Shaping a nanobody against a Dyella carboxypeptidase-like regulatory domain

The target was a carboxypeptidase-like regulatory domain-containing protein from an unclassified Dyella, possibly just one domain of it. The structures and binding effects described here came from computation, not measurement.

Target sequence: MKSLLLIAAAVLLTTPAMAGESTGYIYGYADPSAQIVVVNEDTSAVIGVVAKPDGTYRADDLAPGHYAITEAGEHHAQRHLSVNAGKGSNVDLAGHKG

Starting nanobody: QVQLQESGGGTVQPGGSLKLSCSAAPESISSIFLMGWFRQAPGQEREFVAGIFSVLDLTYYADSVKGRFTISRDNAMNAVYLQMNSVKAEDTAVYYCAAKPWGERGTLTEGYDYWGQGTQVTVSS

A model of the two together, with the target as the first chain:
């Protein structure tokens, strides 16, 4: 096989390797429609997601690694967590505890 | 839909300071996720200098400029700045402003979709 297919397997980590066991996800509650920034601290990959009007959010297809996640807006602290292949990680960003 | 325009380039002595500005058109402010500065010296590849998120006070710097350059943003003006302090001859380059819209994947240093025309910075004795 030519290295194009292997580059496509590195680049094509885009196709068959995305079947779920190679990535994880982050989910939870944020302020309604909040903008959320997700940074892979190991690779510098960046993803922006937006919470739904009901406050639920989900960041999918995350390579395993160490992540920082932050809700945009005043008084939101950056949260840190590990993402593992095939697993979800729950992070509530809204901070509604009394 | 983002149009970027750099300004503030010029000649500066080694050890001096210069501030670059990048204006962005506001029509696409909700589509901006990450703003950055890049530079290209004659005969070299374009390289990342600094980046800032549109909605966070979170900044990133190339090692070669860390501690000397500061990126900042004025959200009301949809503009980004690069404060260049303690400049060196190696900082001589054309500096480009760039933007990555929401919804695009990439890294802090790659995958920028919109680019300005560039502004020349020359560090000379």
């Amino acid at each position: 096989m030519k290295s194009l297919l292997l580059i496509a397997a590195a680049v094509l980590l885009t196709t068959p390797a995305m079947a779920g066991e190679s990535t994880g996800y982050i989910y939870g509650y944020a302020d309604p429609s909040a903008q959320i920034v997700v940074v892979n601290e190991d690779t510098s990959a960046v993803i922006g997601v937006v919470a739904k009007p009901d406050g639920t959010y989900r960041a999918d297809d995350l390579a395993p690694g160490h992540y920082a996640i932050t809700e945009a807006g005043e008084h939101h602290a950056q949260r840190h967590l590990s993402v593992n292949a095939g697993k979800g990680s729950n992070v509530d960003l809204a901070g509604h505890k009394g | 839909q983002v149009q970027l325009q750099e300004s503030g380039g010029g000649t500066v002595q080694p050890g001096g300071s210069l501030k670059l500005s990048c204006s962005a058109a506001p029509e696409s402010i909700s589509s901006i996720f990450l703003m950055g500065w890049f530079r290209q010296a004659p005969g070299q590849e374009r390289e990342f200098v600094a980046g800032i998120f549109s909605v966070l006070d979170l900044t990133y710097y190339a090692d070669s400029v860390k501690g000397r350059f500061t990126i900042s943003r004025d959200n009301a003006m949809n503009a980004v700045y690069l404060q260049m302090n303690s400049v060196k001859a190696e900082d001589t380059a054309v500096y480009y402003c760039a933007a990555k819209p929401w919804g695009e994947r990439g890294t802090l240093t790659e995958g920028y979709d919109y680019w300005g025309q560039g502004t020349q910075v020359t560090v000379s004795s």

Residues are numbered sequentially along each chain, not by an antibody scheme. The starting design sat with all three binding loops against a largely hydrophobic patch of target strands. In CDR1, Phe33 covered the target's Val37 and Val46 through Gly48. In CDR2, Phe53, Val55 and Leu56 spread over the target's Val37, Val39, Val46, Thr70 and Ala72. CDR3 ran along the target strand from Ser44 to Val49, forming backbone hydrogen bonds with it, and reached the loop holding Asp60 and Asp61.

Each mutant was made from, and compared with, the reference: the best design up to that point.

1. Threonine 107 to serine changed a CDR3 residue that rested against the target's Ser44 and Ala45. The thing to know about this mutation is that it weakened the predicted interaction, so it was dropped. Serine only grazed those residues and Val46. It kept the hydroxyl but lacked threonine's methyl group, which probably supplied the close fit.

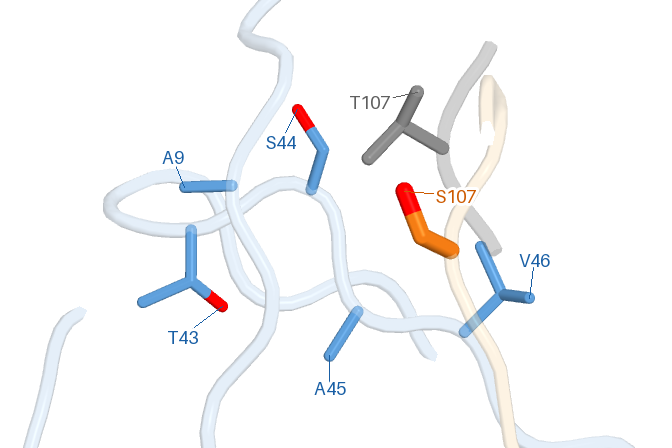
Threonine 107 to serine near the target's Ser44, Ala45 and Val46, with the old side chain gray, the new one orange and target residues blue. Only one of the repeated predictions is pictured each time, with dashes for its possible hydrogen bonds; the text counts only contacts that most of the models share.

2. Valine 55 to threonine altered a CDR2 contact with the target's Ala72. With this change in place, the nanobody was predicted to bind more loosely, and valine stayed. Thr55 formed a backbone-to-backbone hydrogen bond with the target's Gly73 but lost the packing against Ala72. The two side chains have similar shapes, so the spot may prefer a nonpolar one.

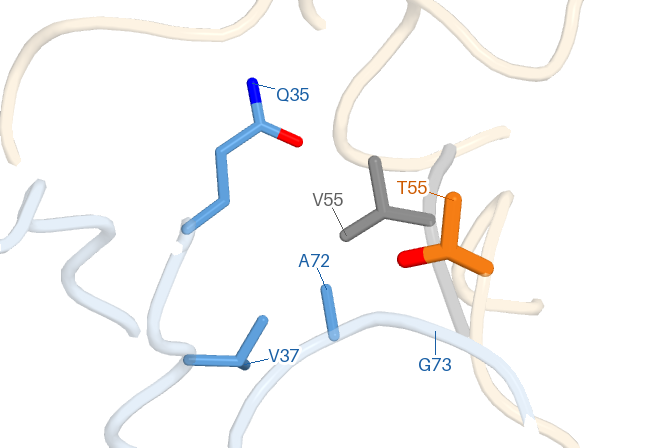
Valine 55 to threonine beside the target's Ala72 and Gly73.

3. Phenylalanine 33 to leucine replaced the CDR1 ring lying over the target's Val37, Val46, Ile47 and Gly48. This mutant was a stronger predicted binder and became the reference. Leucine held all those contacts except Val46, while the nanobody's Trp102 gained the target's Val37 and Val50. A smaller hydrophobic side chain may have let the tryptophan settle closer.

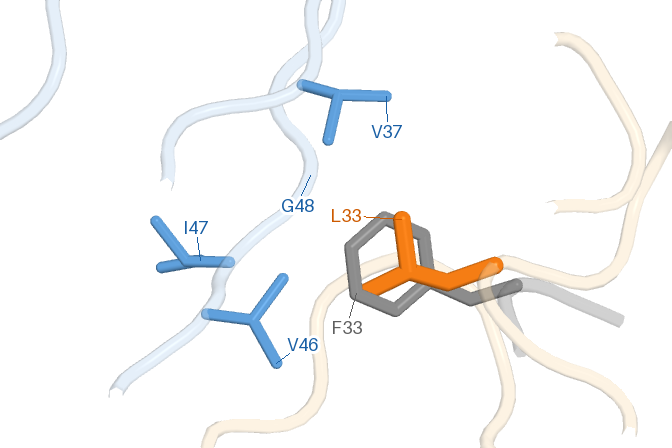
Phenylalanine 33 to leucine against the target's Val37, Val46, Ile47 and Gly48.

4. Leucine 33 to lysine revisited that position, now in contact with the target's Val37, Ile47 and Gly48. The mutation greatly weakened the predicted interaction, and leucine remained. No reliable binding pose emerged. Phenylalanine and leucine both offered this patch a nonpolar surface, whereas lysine would probably have buried a charge without a partner.

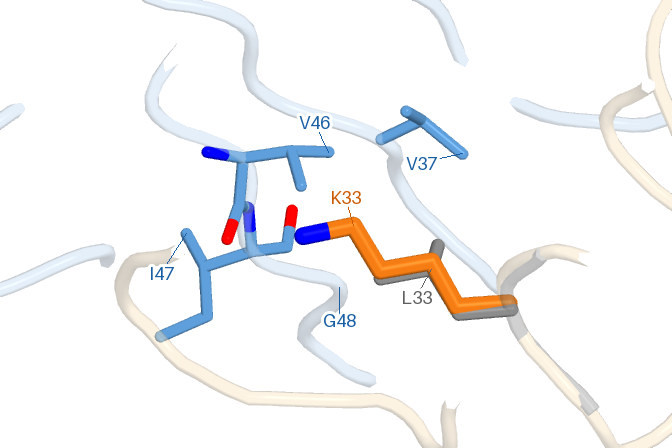
Leucine 33 to lysine, laid onto the earlier design's pose, with the target's Val37, Ile47 and Gly48.

5. Glycine 106 to isoleucine added a side chain where the CDR3 backbone hydrogen-bonded to that of the target's Val46. Once it was added, the nanobody was predicted to bind far more loosely, and the mutant was discarded. The complex could not be modelled with confidence. A branched side chain may have crowded the strand or ruled out a backbone shape that glycine allowed.

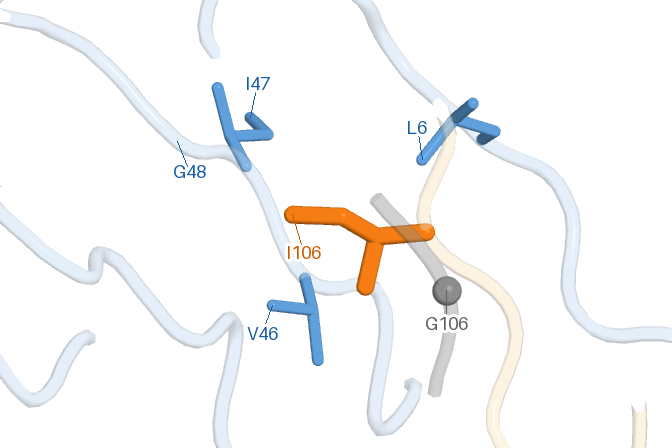
Glycine 106 to isoleucine by the target's Val46, Ile47 and Gly48.

6. Phenylalanine 53 to glycine removed the CDR2 ring that leaned on the target's Val37 and Val46. Next to the reference, this was a far weaker predicted binder, so phenylalanine stayed. Its placement on the target was uncertain. Losing the ring likely left a hydrophobic gap, and glycine may also have loosened the loop.

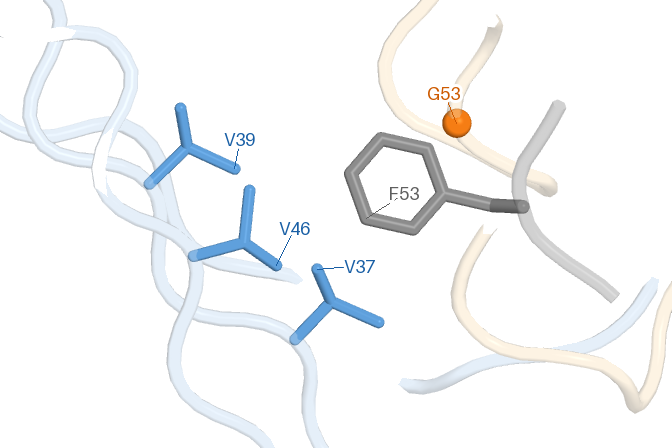
Phenylalanine 53 to glycine opposite the target's Val37, Val39 and Val46.

7. Lysine 100 to isoleucine came with glutamate 104 to arginine, both in CDR3. The lysine had lain against the target's Val46, which the glutamate only brushed. Together they strengthened the predicted interaction, and both entered the reference. Each new residue made only glancing contact with Val46, so the contacts did not explain the gain, and neither mutation could be credited alone.

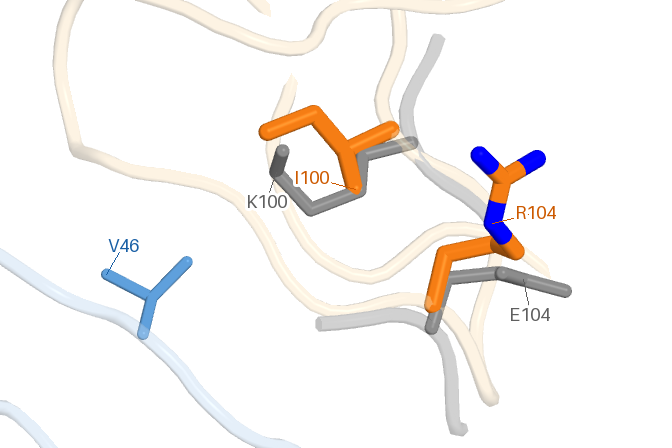
Lysine 100 to isoleucine and glutamate 104 to arginine near the target's Val46.

8. Tryptophan 102 to valine was paired with arginine 105 to tyrosine in CDR3. The tryptophan covered the target's Gln35, Val37 and Gly48 through Val50, while the arginine lay against Ile47 and hydrogen-bonded to the backbone of Asp60 and Asp61. With both replaced, modelled binding was far looser, and neither change was kept. No dependable pose was found. Valine offers much less surface and tyrosine cannot reproduce arginine's hydrogen bonding, so either could have been responsible.

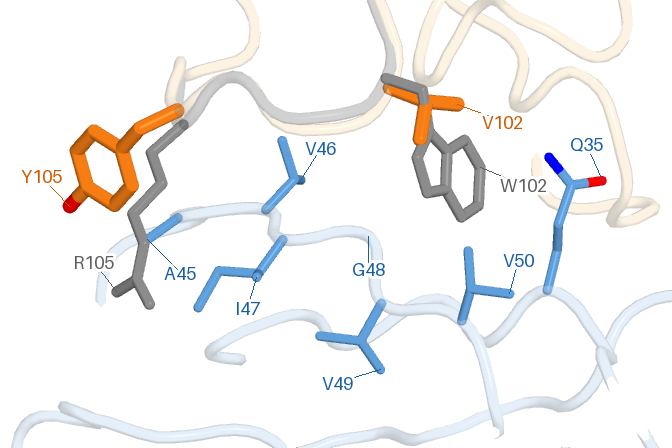
Tryptophan 102 to valine and arginine 105 to tyrosine, laid onto the earlier design's pose, with the target's Gln35 and Ile47 through Val50.

9. Leucine 34 to tyrosine in CDR1 accompanied leucine 108 to tyrosine in CDR3. Leu34 skimmed the target's Val46, while Leu108 nestled against Ser44 and Val46 and shared a backbone hydrogen bond with Ser44. This mutant was a much weaker predicted binder and was set aside. It had no convincing position on the target. One or both rings may have been too bulky for the space around Val46.

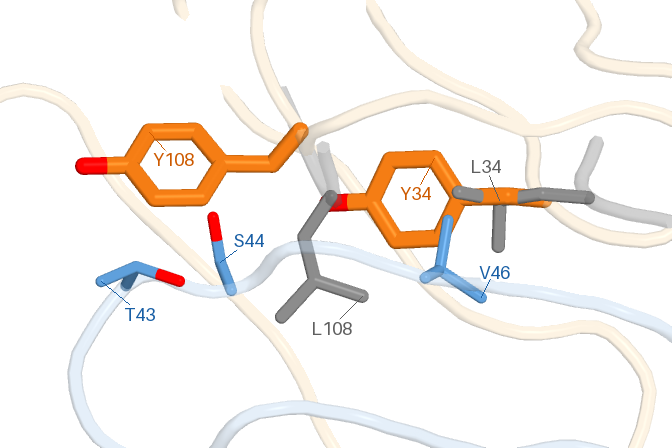
Leucine 34 to tyrosine and leucine 108 to tyrosine around the target's Ser44 and Val46.

10. Valine 55 to alanine and tryptophan 102 to arginine changed the contact with the target's Ala72 and the broad cover over its Gln35, Val37 and Gly48 through Val50. The pair weakened the predicted interaction and was not carried forward. The pose shifted: Ala55 met the target's Val37 and Ala72, while Arg102 kept Gln35 and Val50 and hydrogen-bonded to the backbone of Ser33. The nanobody's Gly103 and Arg104 gained backbone hydrogen bonds, but its Leu56, Thr107 and Leu108 each lost some packing. The new bonds apparently did not make up for the lost fit.

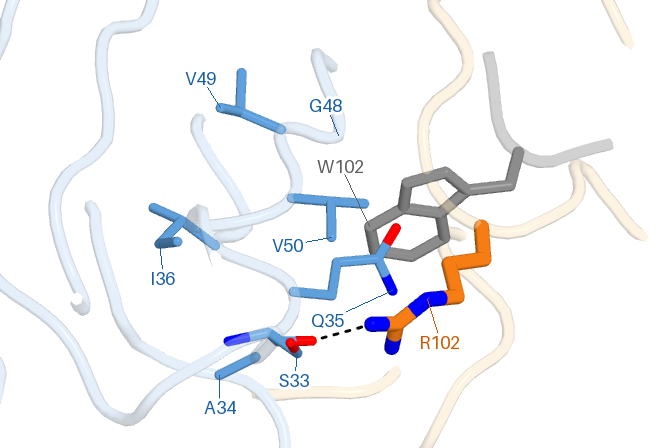
Tryptophan 102 to arginine among the target's Ser33, Gln35, Gly48 and Val50.

11. Phenylalanine 53 to tryptophan enlarged the ring sitting on the target's Val37, Val39 and Val46. With tryptophan there, the nanobody was expected to bind far more loosely, and the reference stood. The modelled complex was unreliable. Taken with the glycine mutant, this suggested a space that needed filling but could not take a larger ring.

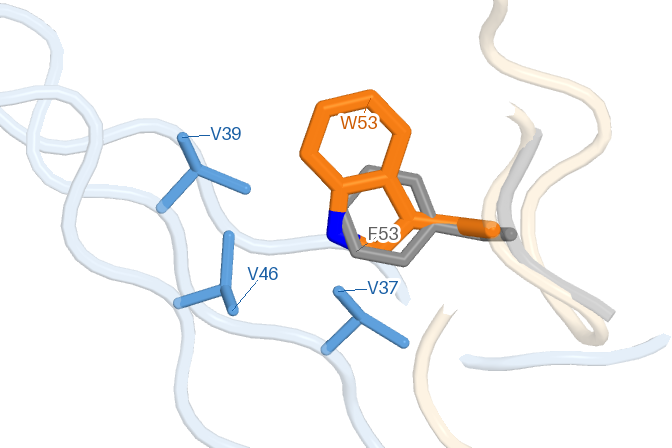
Phenylalanine 53 to tryptophan, laid onto the earlier design's pose, over the target's Val37, Val39 and Val46.

12. Leucine 56 to isoleucine and leucine 58 to lysine both fell in CDR2. Leu56 pressed against the target's Val37, Thr70 and Ala72, and Leu58 just reached Gln78. The mutant was a stronger predicted binder and took over as the reference. Both positions kept their partners, while the nanobody's Leu33 and Leu34 settled against the target's Gly48 and Val46, respectively. Isoleucine's different branching may have improved the seating, though the mutations were not tested separately.

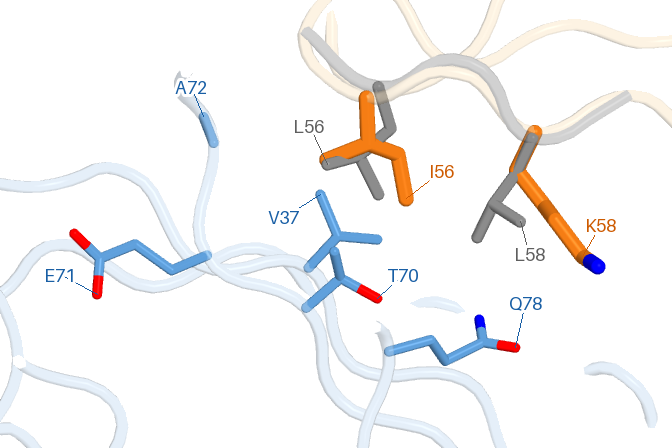
Leucine 56 to isoleucine and leucine 58 to lysine with the target's Val37, Thr70, Ala72 and Gln78.

13. Methionine 35 to valine changed a CDR1 residue with no steady hold on the target. It left the predicted interaction about where it was, and methionine stayed. Valine made no lasting contact either, so this position probably had little direct part in binding.

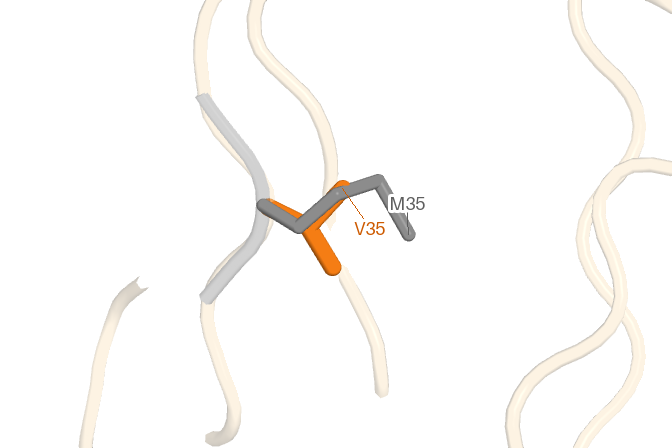
Methionine 35 to valine, with no target residue close enough to draw.

14. Aspartate 57 to proline altered a CDR2 residue that also stood clear of the target. With proline in place, the nanobody was predicted to bind much as before, and the reference was unchanged. Pro57 stayed off the target, and the nanobody's Leu33 lost its packing against the target's Gly48. The loop seemed to tolerate a more rigid backbone.

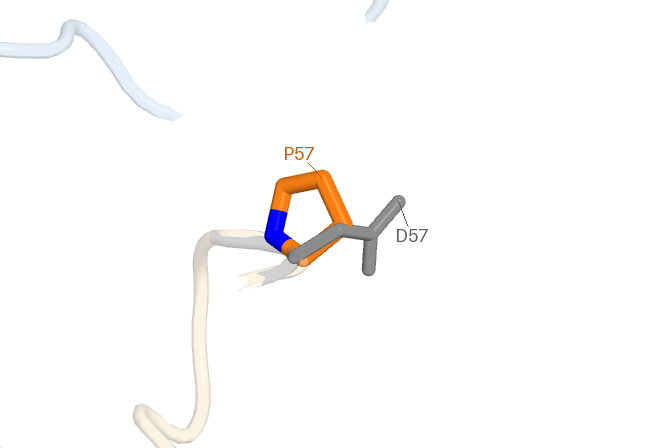
Aspartate 57 to proline, with no target residue within drawing range.

15. Lysine 58 to asparagine swapped the residue skimming the target's Gln78. This mutant was about as effective a predicted binder as the reference, which kept its lysine. Asparagine touched Gln78 just as lightly, and the nanobody's Leu33 and Leu34 slipped from the target's Gly48 and Val46. Neither those contacts nor a positive charge at position 58 appeared essential.

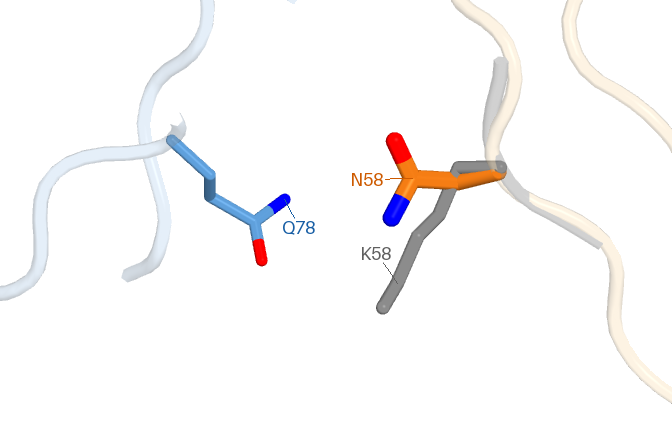
Lysine 58 to asparagine near the target's Gln78.

16. Proline 101 to valine was combined with arginine 105 to lysine in CDR3. The proline had no steady target contact, while the arginine lay along the target's Ile47 and bonded to the backbone of Asp60 and Asp61. The pair weakened the predicted interaction and was dropped. Val101 stayed clear, and Lys105 lost those interactions, merely brushing the target's Val46 and Asp61. Positive charge probably could not substitute for arginine's flat, hydrogen-bonding tip, although losing proline may also have unsettled the loop.

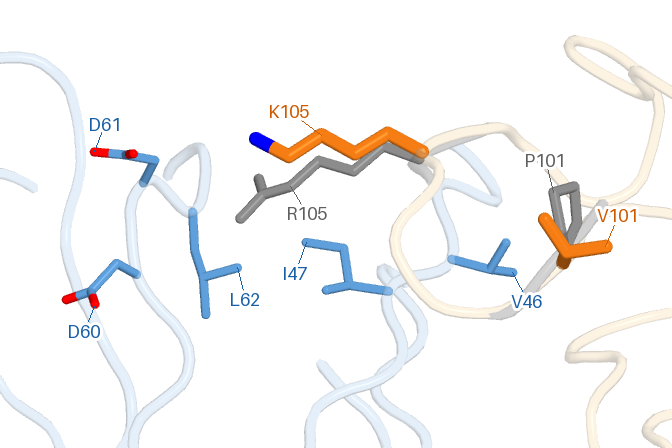
Proline 101 to valine and arginine 105 to lysine, with the target's Ile47, Asp60 and Asp61.

17. Methionine 35 to valine returned alongside aspartate 113 to histidine in CDR3, neither position having a steady target contact. With both changes, computed binding was about the same, and neither was retained. The new residues also stayed off the target, which likely explained the lack of effect.

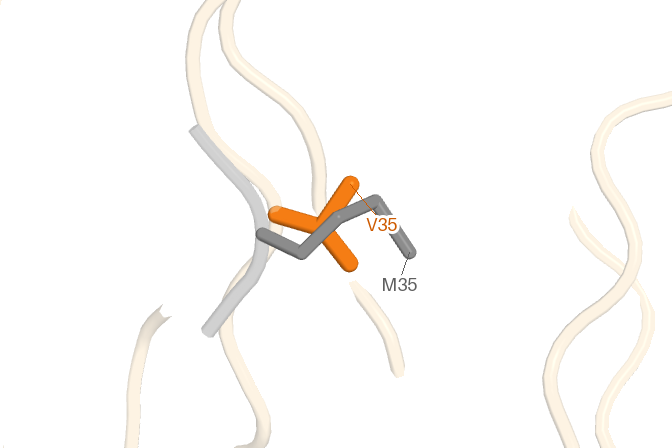
Methionine 35 to valine, with no target residue near enough to appear.

18. Leucine 108 to proline changed the residue that touched the target's Ser44 and Val46 and formed a backbone hydrogen bond with Ser44. The mutant roughly matched the reference in predicted binding, and leucine stayed. Proline, which has no backbone NH, lost the bond and the Val46 contact but still rested on Ser44. The nanobody's Leu34 and Thr107 also let go of the target's Val46 and Ala45. The contacts did not explain why this cost so little.

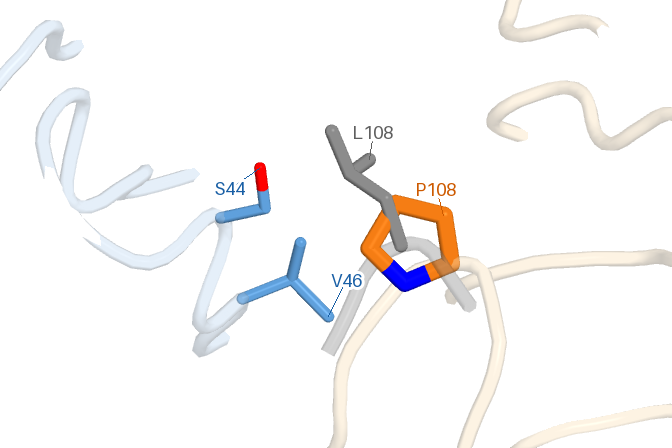
Leucine 108 to proline beside the target's Ser44 and Val46.

The best design overall was mutant 12, which carried phenylalanine 33 to leucine, leucine 56 to isoleucine, leucine 58 to lysine, lysine 100 to isoleucine and glutamate 104 to arginine. It was predicted to bind far better than the start, with a confidently modelled interface. In that model, Leu33 also reached the target's Val46, Trp102 extended to its Ile36, and the nanobody's Ser30 made a backbone hydrogen bond to its Gln35.

Final nanobody: QVQLQESGGGTVQPGGSLKLSCSAAPESISSILLMGWFRQAPGQEREFVAGIFSVIDKTYYADSVKGRFTISRDNAMNAVYLQMNSVKAEDTAVYYCAAIPWGRRGTLTEGYDYWGQGTQVTVSS

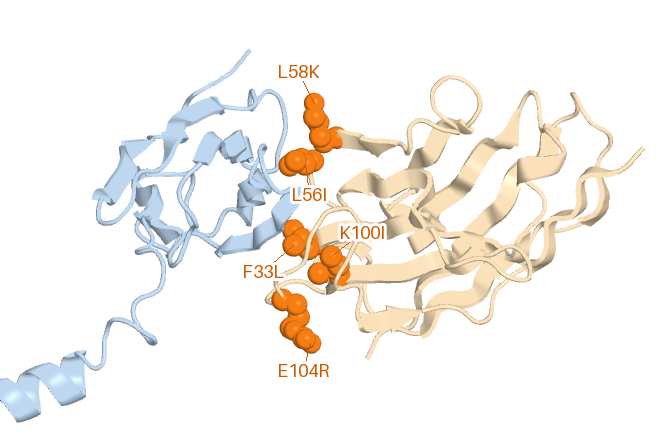
The whole final complex, with the target pale blue, the nanobody pale orange and side chains that differ from the start as orange spheres.

For this target, the predictions favored well-fitted hydrophobic cover over its Val37, Val46 and their neighbors. On the nanobody, that meant leucine at 33, phenylalanine at 53, valine at 55 and isoleucine at 56, the last gained as part of a pair. Along the target's strand, they favored glycine at nanobody position 106 and threonine at 107. The broad ring of Trp102 and the hydrogen bonds of Arg105 also looked worth preserving, though both were only changed in double mutants. Ile100 and Arg104 helped as a pair, for unclear reasons.

The predictions argued against a lysine at 33, a much smaller or larger side chain at 53, a polar one at 55, bulk at 106, and tyrosines at 34 and 108 together. Positions 35, 57, 58 and 113 tolerated the changes tried, as did 108 with proline. Where a mutant traded close packing for new hydrogen bonds, the predictions favored the packing.